Q: What surface does the nanobody cover on this target, a condensation domain-containing protein from Eubacteriales?

Target: MLKLWGKLIKHHKIIRDAVLDTALTDDSARTVRAALNDFALALDIARPIWLPKNEADLTRFIVTRFYPDQFMESVDFDWLEIEIIGDDRKKN

Starting nanobody: QVQLQESGGGLVQPGGSLRLSCAASGDISKFKVMGWYRQSPGKQRELVATILNNGGTSHVYSVKGRFTISRENAKNAWYLQMNSLKPEDTGVYYCHAISFDLESSWGQGTQVTVSS

Here is the predicted structure of the unmutated complex.
Amino acid sequence: MLKLWGKLIKHHKIIRDAVLDTALTDDSARTVRAALNDFALALDIARPIWLPKNEADLTRFIVTRFYPDQFMESVDFDWLEIEIIGDDRKKN
Amino acid sequence: QVQLQESGGGLVQPGGSLRLSCAASGDISKFKVMGWYRQSPGKQRELVATILNNGGTSHVYSVKGRFTISRENAKNAWYLQMNSLKPEDTGVYYCHAISFDLESSWGQGTQVTVSS
Repeated sequence: MLKLWGKLIKHHKIIRDAVLDTALTDDSARTVRAALNDFALALDIARPIWLPKNEADLTRFIVTRFYPDQFMESVDFDWLEIEIIGDDRKKN
Repeated sequence: QVQLQESGGGLVQPGGSLRLSCAASGDISKFKVMGWYRQSPGKQRELVATILNNGGTSHVYSVKGRFTISRENAKNAWYLQMNSLKPEDTGVYYCHAISFDLESSWGQGTQVTVSS
């Protein structure tokens, strides 16, 4: 299981966040990309467009950000940030 | 058509606790998202917390660490445990659910008043 922390940032403050446990499939980047729909529903936001920089940043830094230009509708936050905060392969 | 009914609201002093319950008329395992929203006087309804069918949770950051959302599939209910209550938590609390086919259901609301 991979534990993911999604945060909505506005004016340098977290305004909403979500924590999801998800099954690790192939790699962490694909796992996070697959979780975007769940984050969108949990945080009550539109699903962001995944760009190559999101995968690269996540792989290098275990965190990735989605900015307003990655959303098909206007958003009232400055970015969505998803961070991997746990990798628990002992869970069933 | 699934119906939702909140209970557990009331008047409480700052620092106190309340537990809200949302009872569904049907099987909640068919909901993708179960949640709580609130509407404070003079403000728009805002998300407080959600729990997904797969167990993921979210909170508005002002309640994180104080409020806990949970569910009980066997009782077709989900809950909001509200600890360390503050006057700014005052409002009407609504339960909300979204089915896997994206149909939305709302409860009628329960008043929570936190007053010294």

A: It covers a stretch of strand and a neighbouring helix. All structures and outcomes here are computed predictions, with no assay behind them. Numbering runs sequentially along each chain and follows no antibody scheme.

Along the strand, binder T57, H59 and Y61 form backbone-to-backbone hydrogen bonds with target V19, D17 and I15, respectively. At the helix, the binder's CDR1 loop rests on target L41, while its CDR2 loop meets target D38 and A42. Each design is made from, and compared with, the best one so far, called the parent.

Q: What does N54->G do in the binder's CDR2?

A: The modelled interface deteriorates. N54 hydrogen-bonds to target D38, and with glycine the binder has no reliable placement. Losing the amide that pairs with this acidic side chain may be the cause.

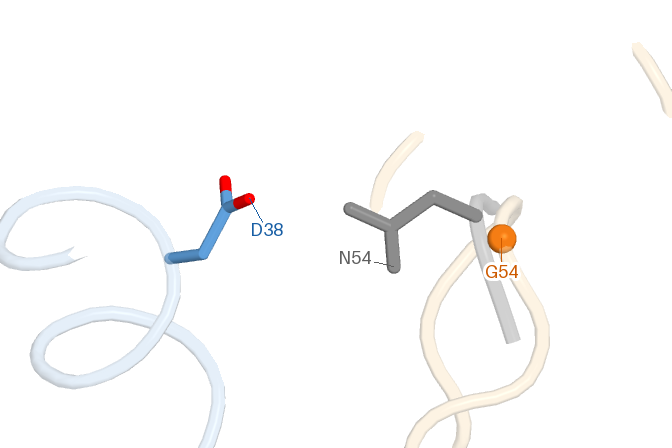
N54->G beside target D38, with the old side chain gray, the new residue orange and target residues blue. Here and below, any dashes link polar atoms that lie close in one sampled model; only those that persist from model to model count as bonds in the text.

Q: And T50->E, also in CDR2?

A: This design comes out behind in the prediction. T50 hydrogen-bonds to the backbone of target A42, whereas the glutamate variant's pose is uncertain. Glutamate is longer and, when charged, cannot donate a hydrogen bond, so it probably cannot replace the threonine hydroxyl.

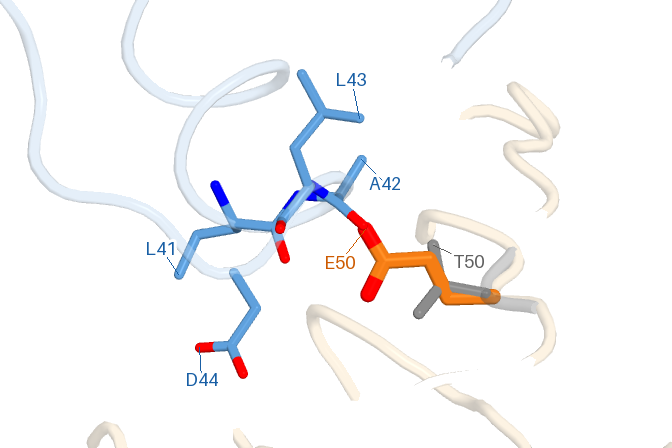
T50->E laid onto the parent's pose, near target L41, A42, L43 and D44.

Q: How does L52->Y fare in the same loop?

A: It falls behind the parent in the prediction. L52 lies against target D38 and A42, and no dependable arrangement emerges with tyrosine. The ring may be too bulky for that patch of helix.

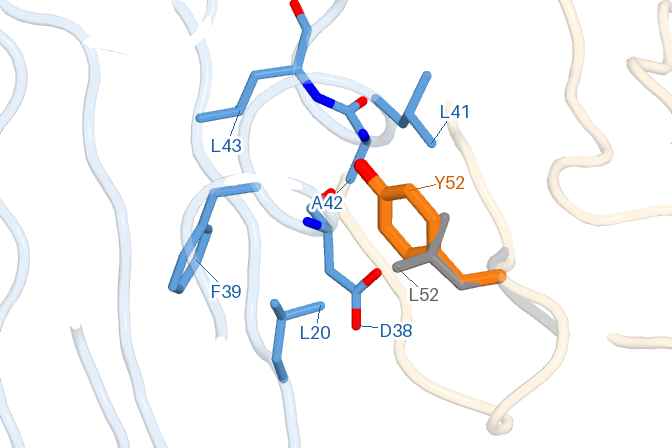
L52->Y overlaid on the parent's pose, with target L20, D38 and A42.

Q: What about tyrosine at binder position 54, N54->Y?

A: The modelled interface deteriorates. The parent's hydrogen bond to target D38 gives way to an uncertain pose. Tyrosine can donate a hydrogen bond too, but its hydroxyl probably sits too far out to reproduce this one.

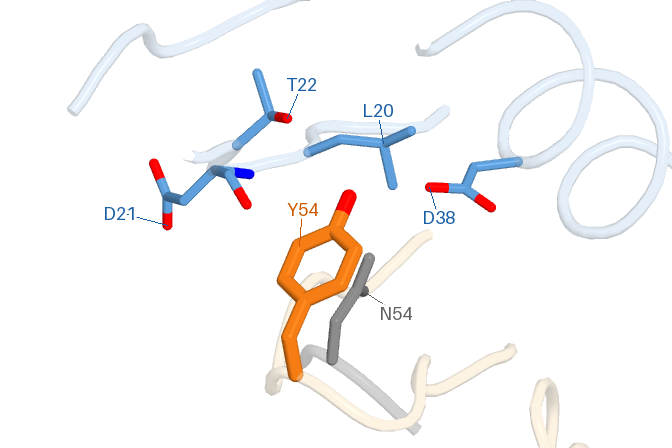
N54->Y with target L20, D21, T22 and D38.

Q: What happens with T57->R in CDR2?

A: The modelled interface improves greatly, and this design becomes the parent. Threonine and arginine make the same main-chain hydrogen bond with target V19, so the contacts do not explain the gain. A positive charge might suit the acidic residues along this part of the target, but no salt bridge from R57 appears.

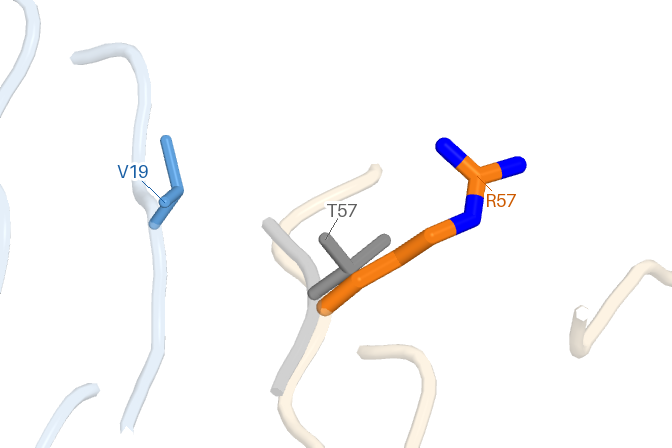
T57->R beside target V19.

Q: With R57 in place, what does the binder mutation L52->I do?

A: It puts the design far behind in the prediction. Leucine's fit against target D38 and A42 is replaced by an unreliable pose. Isoleucine has the same size and similar hydrophobicity but branches closer to the backbone, which suggests that shape matters here.

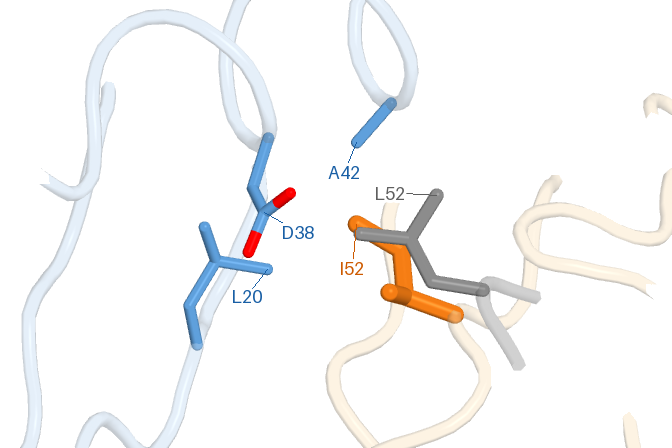
L52->I with target L20, D38 and A42.

Q: And S58->A, in CDR2?

A: This one comes out far ahead in the prediction and is carried forward with R57. Serine sits against target A18 and A42 and hydrogen-bonds to the A42 backbone. Alanine keeps the packing and gives up the bond. A methyl group plausibly suits the space between two target alanines better than a hydroxyl, whose hydrogen bond may not repay the cost of shedding water.

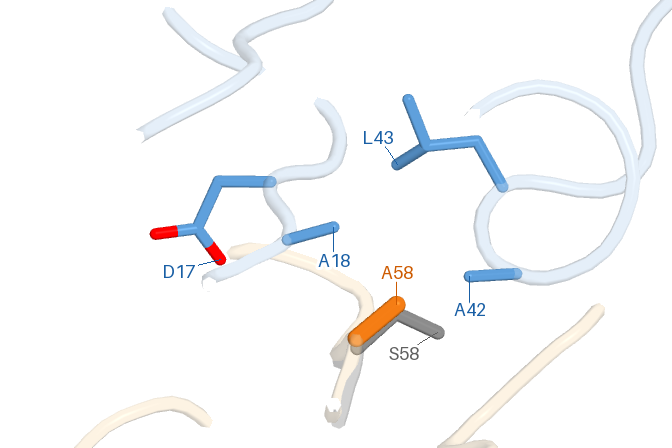
S58->A among target D17, A18, A42 and L43.

Q: What follows from G56->T in that loop?

A: The modelled interface deteriorates sharply. G56 only grazes target V19 and L20, and the threonine variant cannot be placed with confidence. There may be little room for a side chain, or the loop may need a backbone conformation that glycine adopts easily.

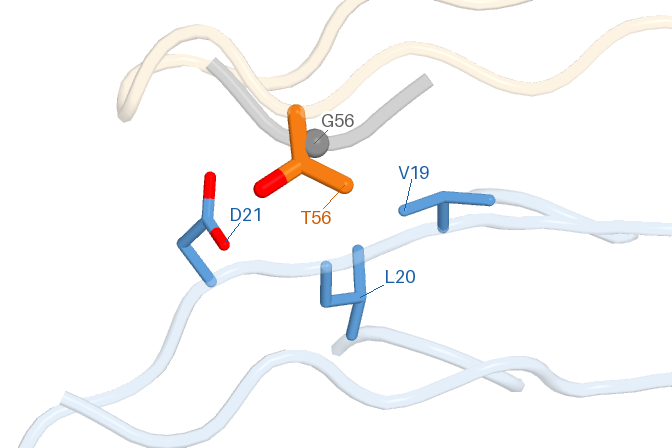
G56->T laid onto the parent's pose, beside target V19, L20 and D21.

Q: How does N54->Y behave now that the binder carries R57 and A58?

A: It comes out behind in the prediction on this parent too. Asparagine hydrogen-bonds to target D38, while tyrosine makes no consistent contact with the target. The larger side chain seems to offer nothing in exchange for the lost bond.

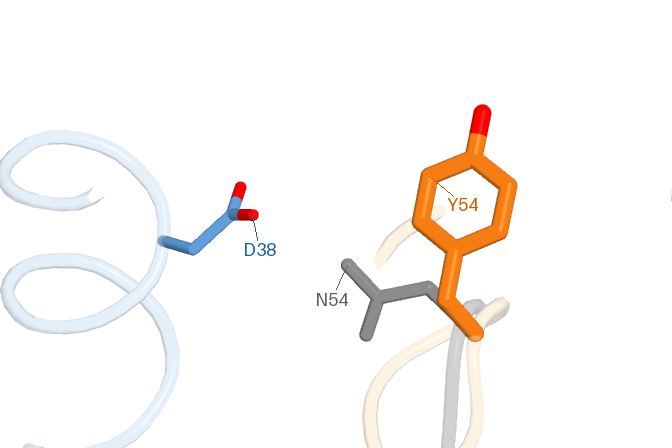
N54->Y beside target D38.

Q: What about the binder mutation L52->V?

A: A large deterioration of the modelled interface follows. Where leucine leans on target D38 and A42, valine leaves the binder's position in doubt. It branches early, like isoleucine, and is shorter, so it may fail to reach the same surface.

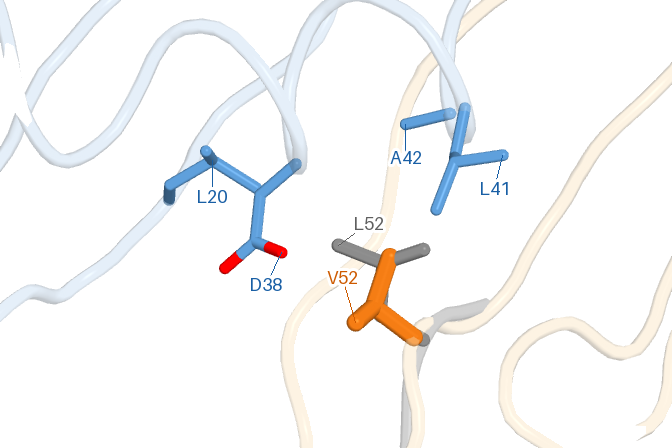
L52->V overlaid on the parent's pose, with target L20, D38, L41 and A42.

Q: And T50->G in the binder?

A: The design lands far behind in the prediction. Glycine has no hydroxyl to make threonine's hydrogen bond to the backbone of target A42, and no trustworthy pose emerges. Removing the side chain could also leave a gap or loosen the binder's own strand.

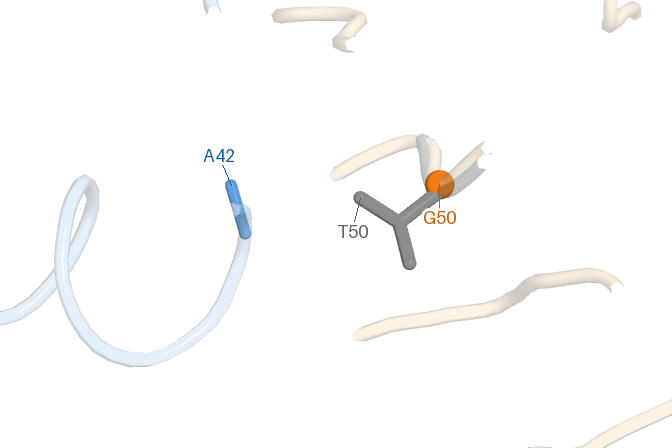
T50->G laid onto the parent's pose, next to target A42.

Q: What does L52->Y do on the current parent?

A: The modelled interface deteriorates, this time by a wide margin. Leucine's contact with target D38 and A42 again gives way to an uncertain placement. The binder's changes at 57 and 58 apparently do not help it accommodate the ring.

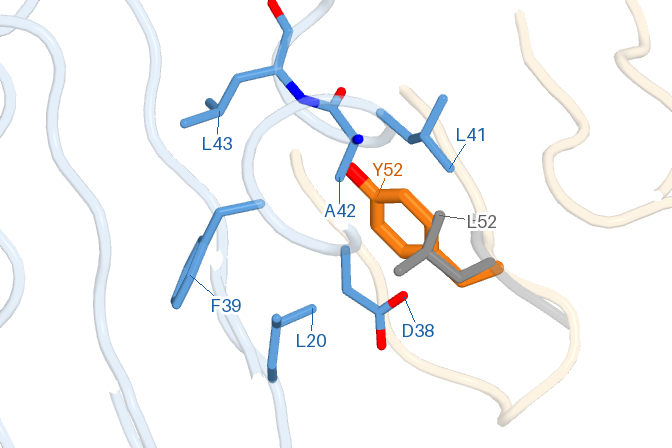
L52->Y superimposed on the parent's pose, near target D38, F39 and A42.

Q: How about L52->F, the same ring without the hydroxyl?

A: Phenylalanine also comes out far behind in the prediction, with no settled pose to replace leucine's packing on target D38 and A42. Tyrosine's hydroxyl is therefore unlikely to be the whole problem. Together with isoleucine and valine, this points to a need for leucine's particular shape.

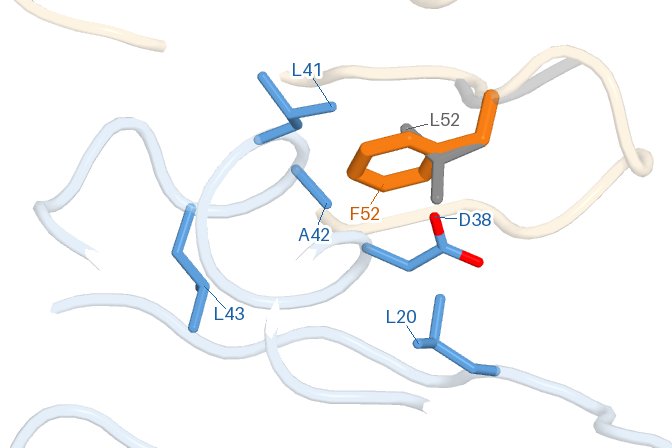
L52->F laid onto the parent's pose, with target L20, D38 and A42.

Q: What comes of the binder mutation T50->L?

A: The modelled interface deteriorates greatly. Leucine's side chain cannot make threonine's hydrogen bond to the target A42 backbone, and the complex is poorly defined. Since glutamate and glycine also lose ground, the likely requirement is a compact hydrogen-bond donor.

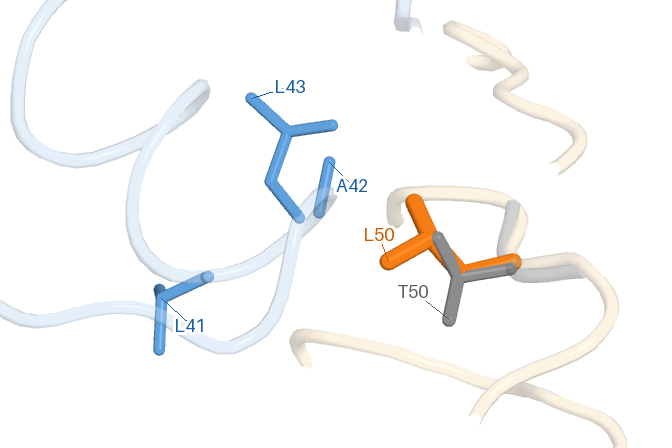
T50->L overlaid on the parent's pose, beside target L41, A42 and L43.

Q: In the binder's CDR1, what does K32->H do?

A: It comes out ahead in the prediction, and H32 joins R57 and A58 in the new parent. Just before this mutation, lysine rests on target L41 and forms a salt bridge with target D38. Histidine keeps the L41 contact and hydrogen-bonds to D38 instead. Its less flexible ring may serve both partners with a smaller loss of freedom than lysine's long chain.

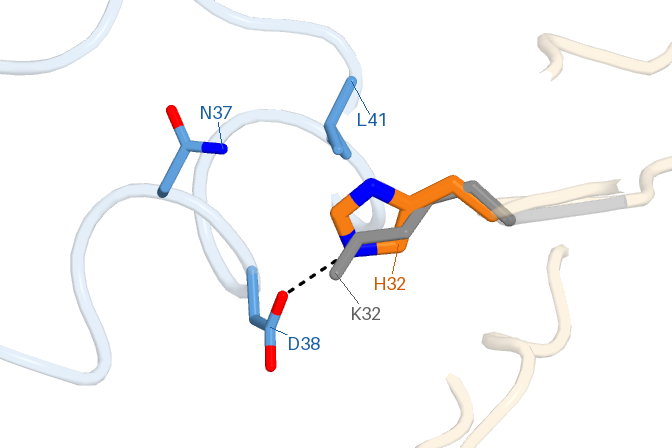
K32->H with target N37, D38 and L41.

Q: Back in CDR2, how does G56->K fare?

A: In the prediction it falls far behind. Glycine's light touch on target V19 and L20 is replaced by a pose too uncertain to interpret. If positive charge helps at binder position 57, that benefit does not seem to extend to its neighbour.

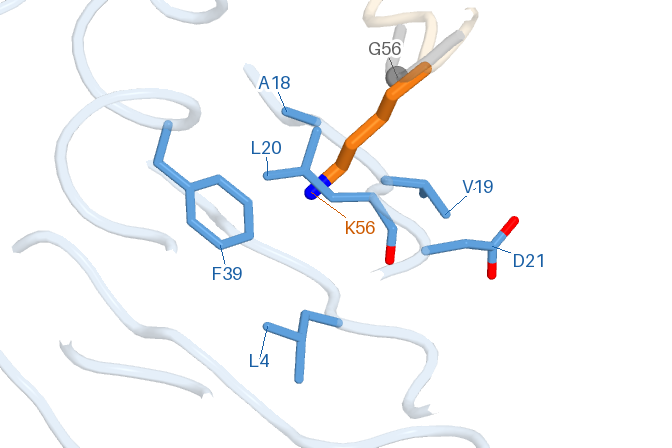
G56->K laid onto the parent's pose, near target V19, L20 and D21.

Q: And G56->Y at the same position?

A: The modelled interface deteriorates markedly. Glycine just brushes target V19 and L20, and tyrosine yields no reliable arrangement. Branched, charged and aromatic replacements all do much worse, suggesting that glycine's value lies in its small size or backbone freedom.

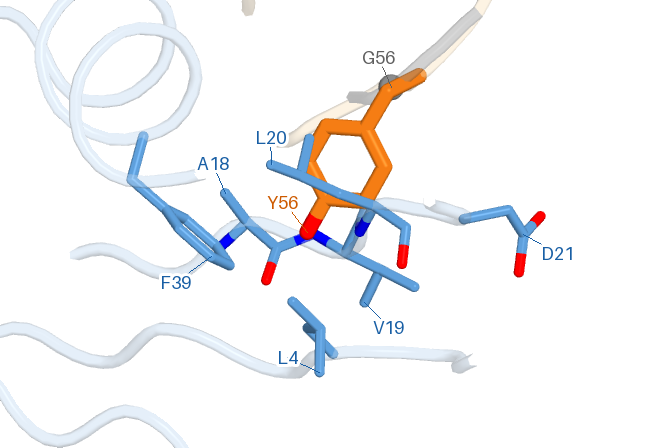
G56->Y superimposed on the parent's pose, with target V19, L20 and F39.

Q: What about A58->L in CDR2?

A: That design comes out far behind in the prediction, so alanine stays. A58 nestles against target A18 and A42, while the leucine variant has no convincing placement. Given the comparison with serine, this spot appears to prefer a nonpolar side chain only if it is small.

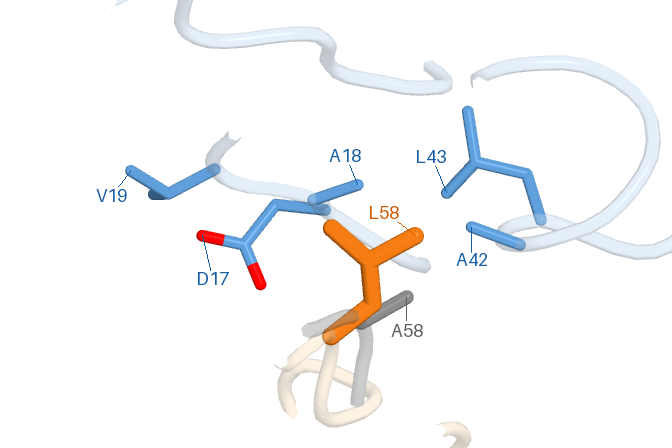
A58->L laid onto the parent's pose, among target A18, A42 and L43.

Q: Which design is best overall?

A: The one combining K32->H, T57->R and S58->A. It comes out far ahead of the starting nanobody in the prediction, and its interface is modelled with confidence.

Its sequence: QVQLQESGGGLVQPGGSLRLSCAASGDISKFHVMGWYRQSPGKQRELVATILNNGGRAHVYSVKGRFTISRENAKNAWYLQMNSLKPEDTGVYYCHAISFDLESSWGQGTQVTVSS

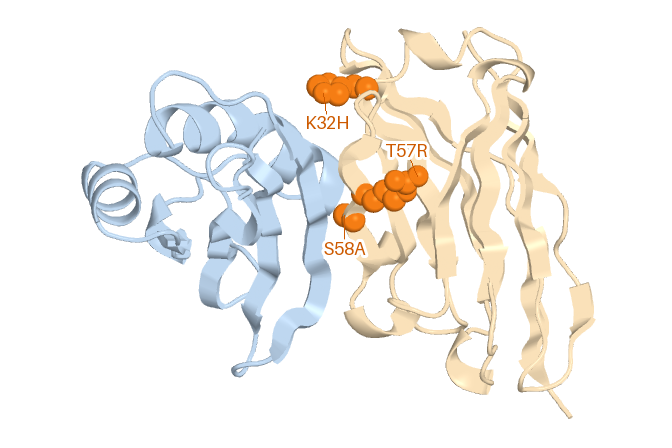
The whole final complex, with the target pale blue, the binder pale orange and the side chains that differ from the start as orange spheres.

Q: So what does this target want from a binder?

A: The predictions favor backbone pairing along the target's strand, combined with closely fitted side chains against its helix. Binder R57, H59 and Y61 pair with target V19, D17 and I15. Arginine is strongly preferred to threonine at 57, for reasons the contacts leave open.

The binder's framework takes part as well. Y61 lies against target I14, I15 and D17, and K64 forms a salt bridge with that D17. Binder L47 and V60 rest on target R16, with L47 also touching target L43, and binder Y37 hydrogen-bonds to target D44. No design varies these positions, so their preferences are unknown.

Facing the helix, the predictions favor a tiny nonpolar alanine at binder position 58, against target A18 and A42, and leucine at 52, against target D38 and A42. They also favor compact hydrogen-bonding groups: binder T50 for the backbone of target A42, and binder N54 and H32 for target D38, with H32 and its neighbour V33 covering target L41. Binder position 56 is best left as glycine, despite its faint contact.

The changes to avoid in the binder, as far as these predictions go, are a side chain at 56, bulk or a hydroxyl at 58, aromatic or early-branching residues at 52, and loss of the short hydrogen-bonding side chains at 50 and 54.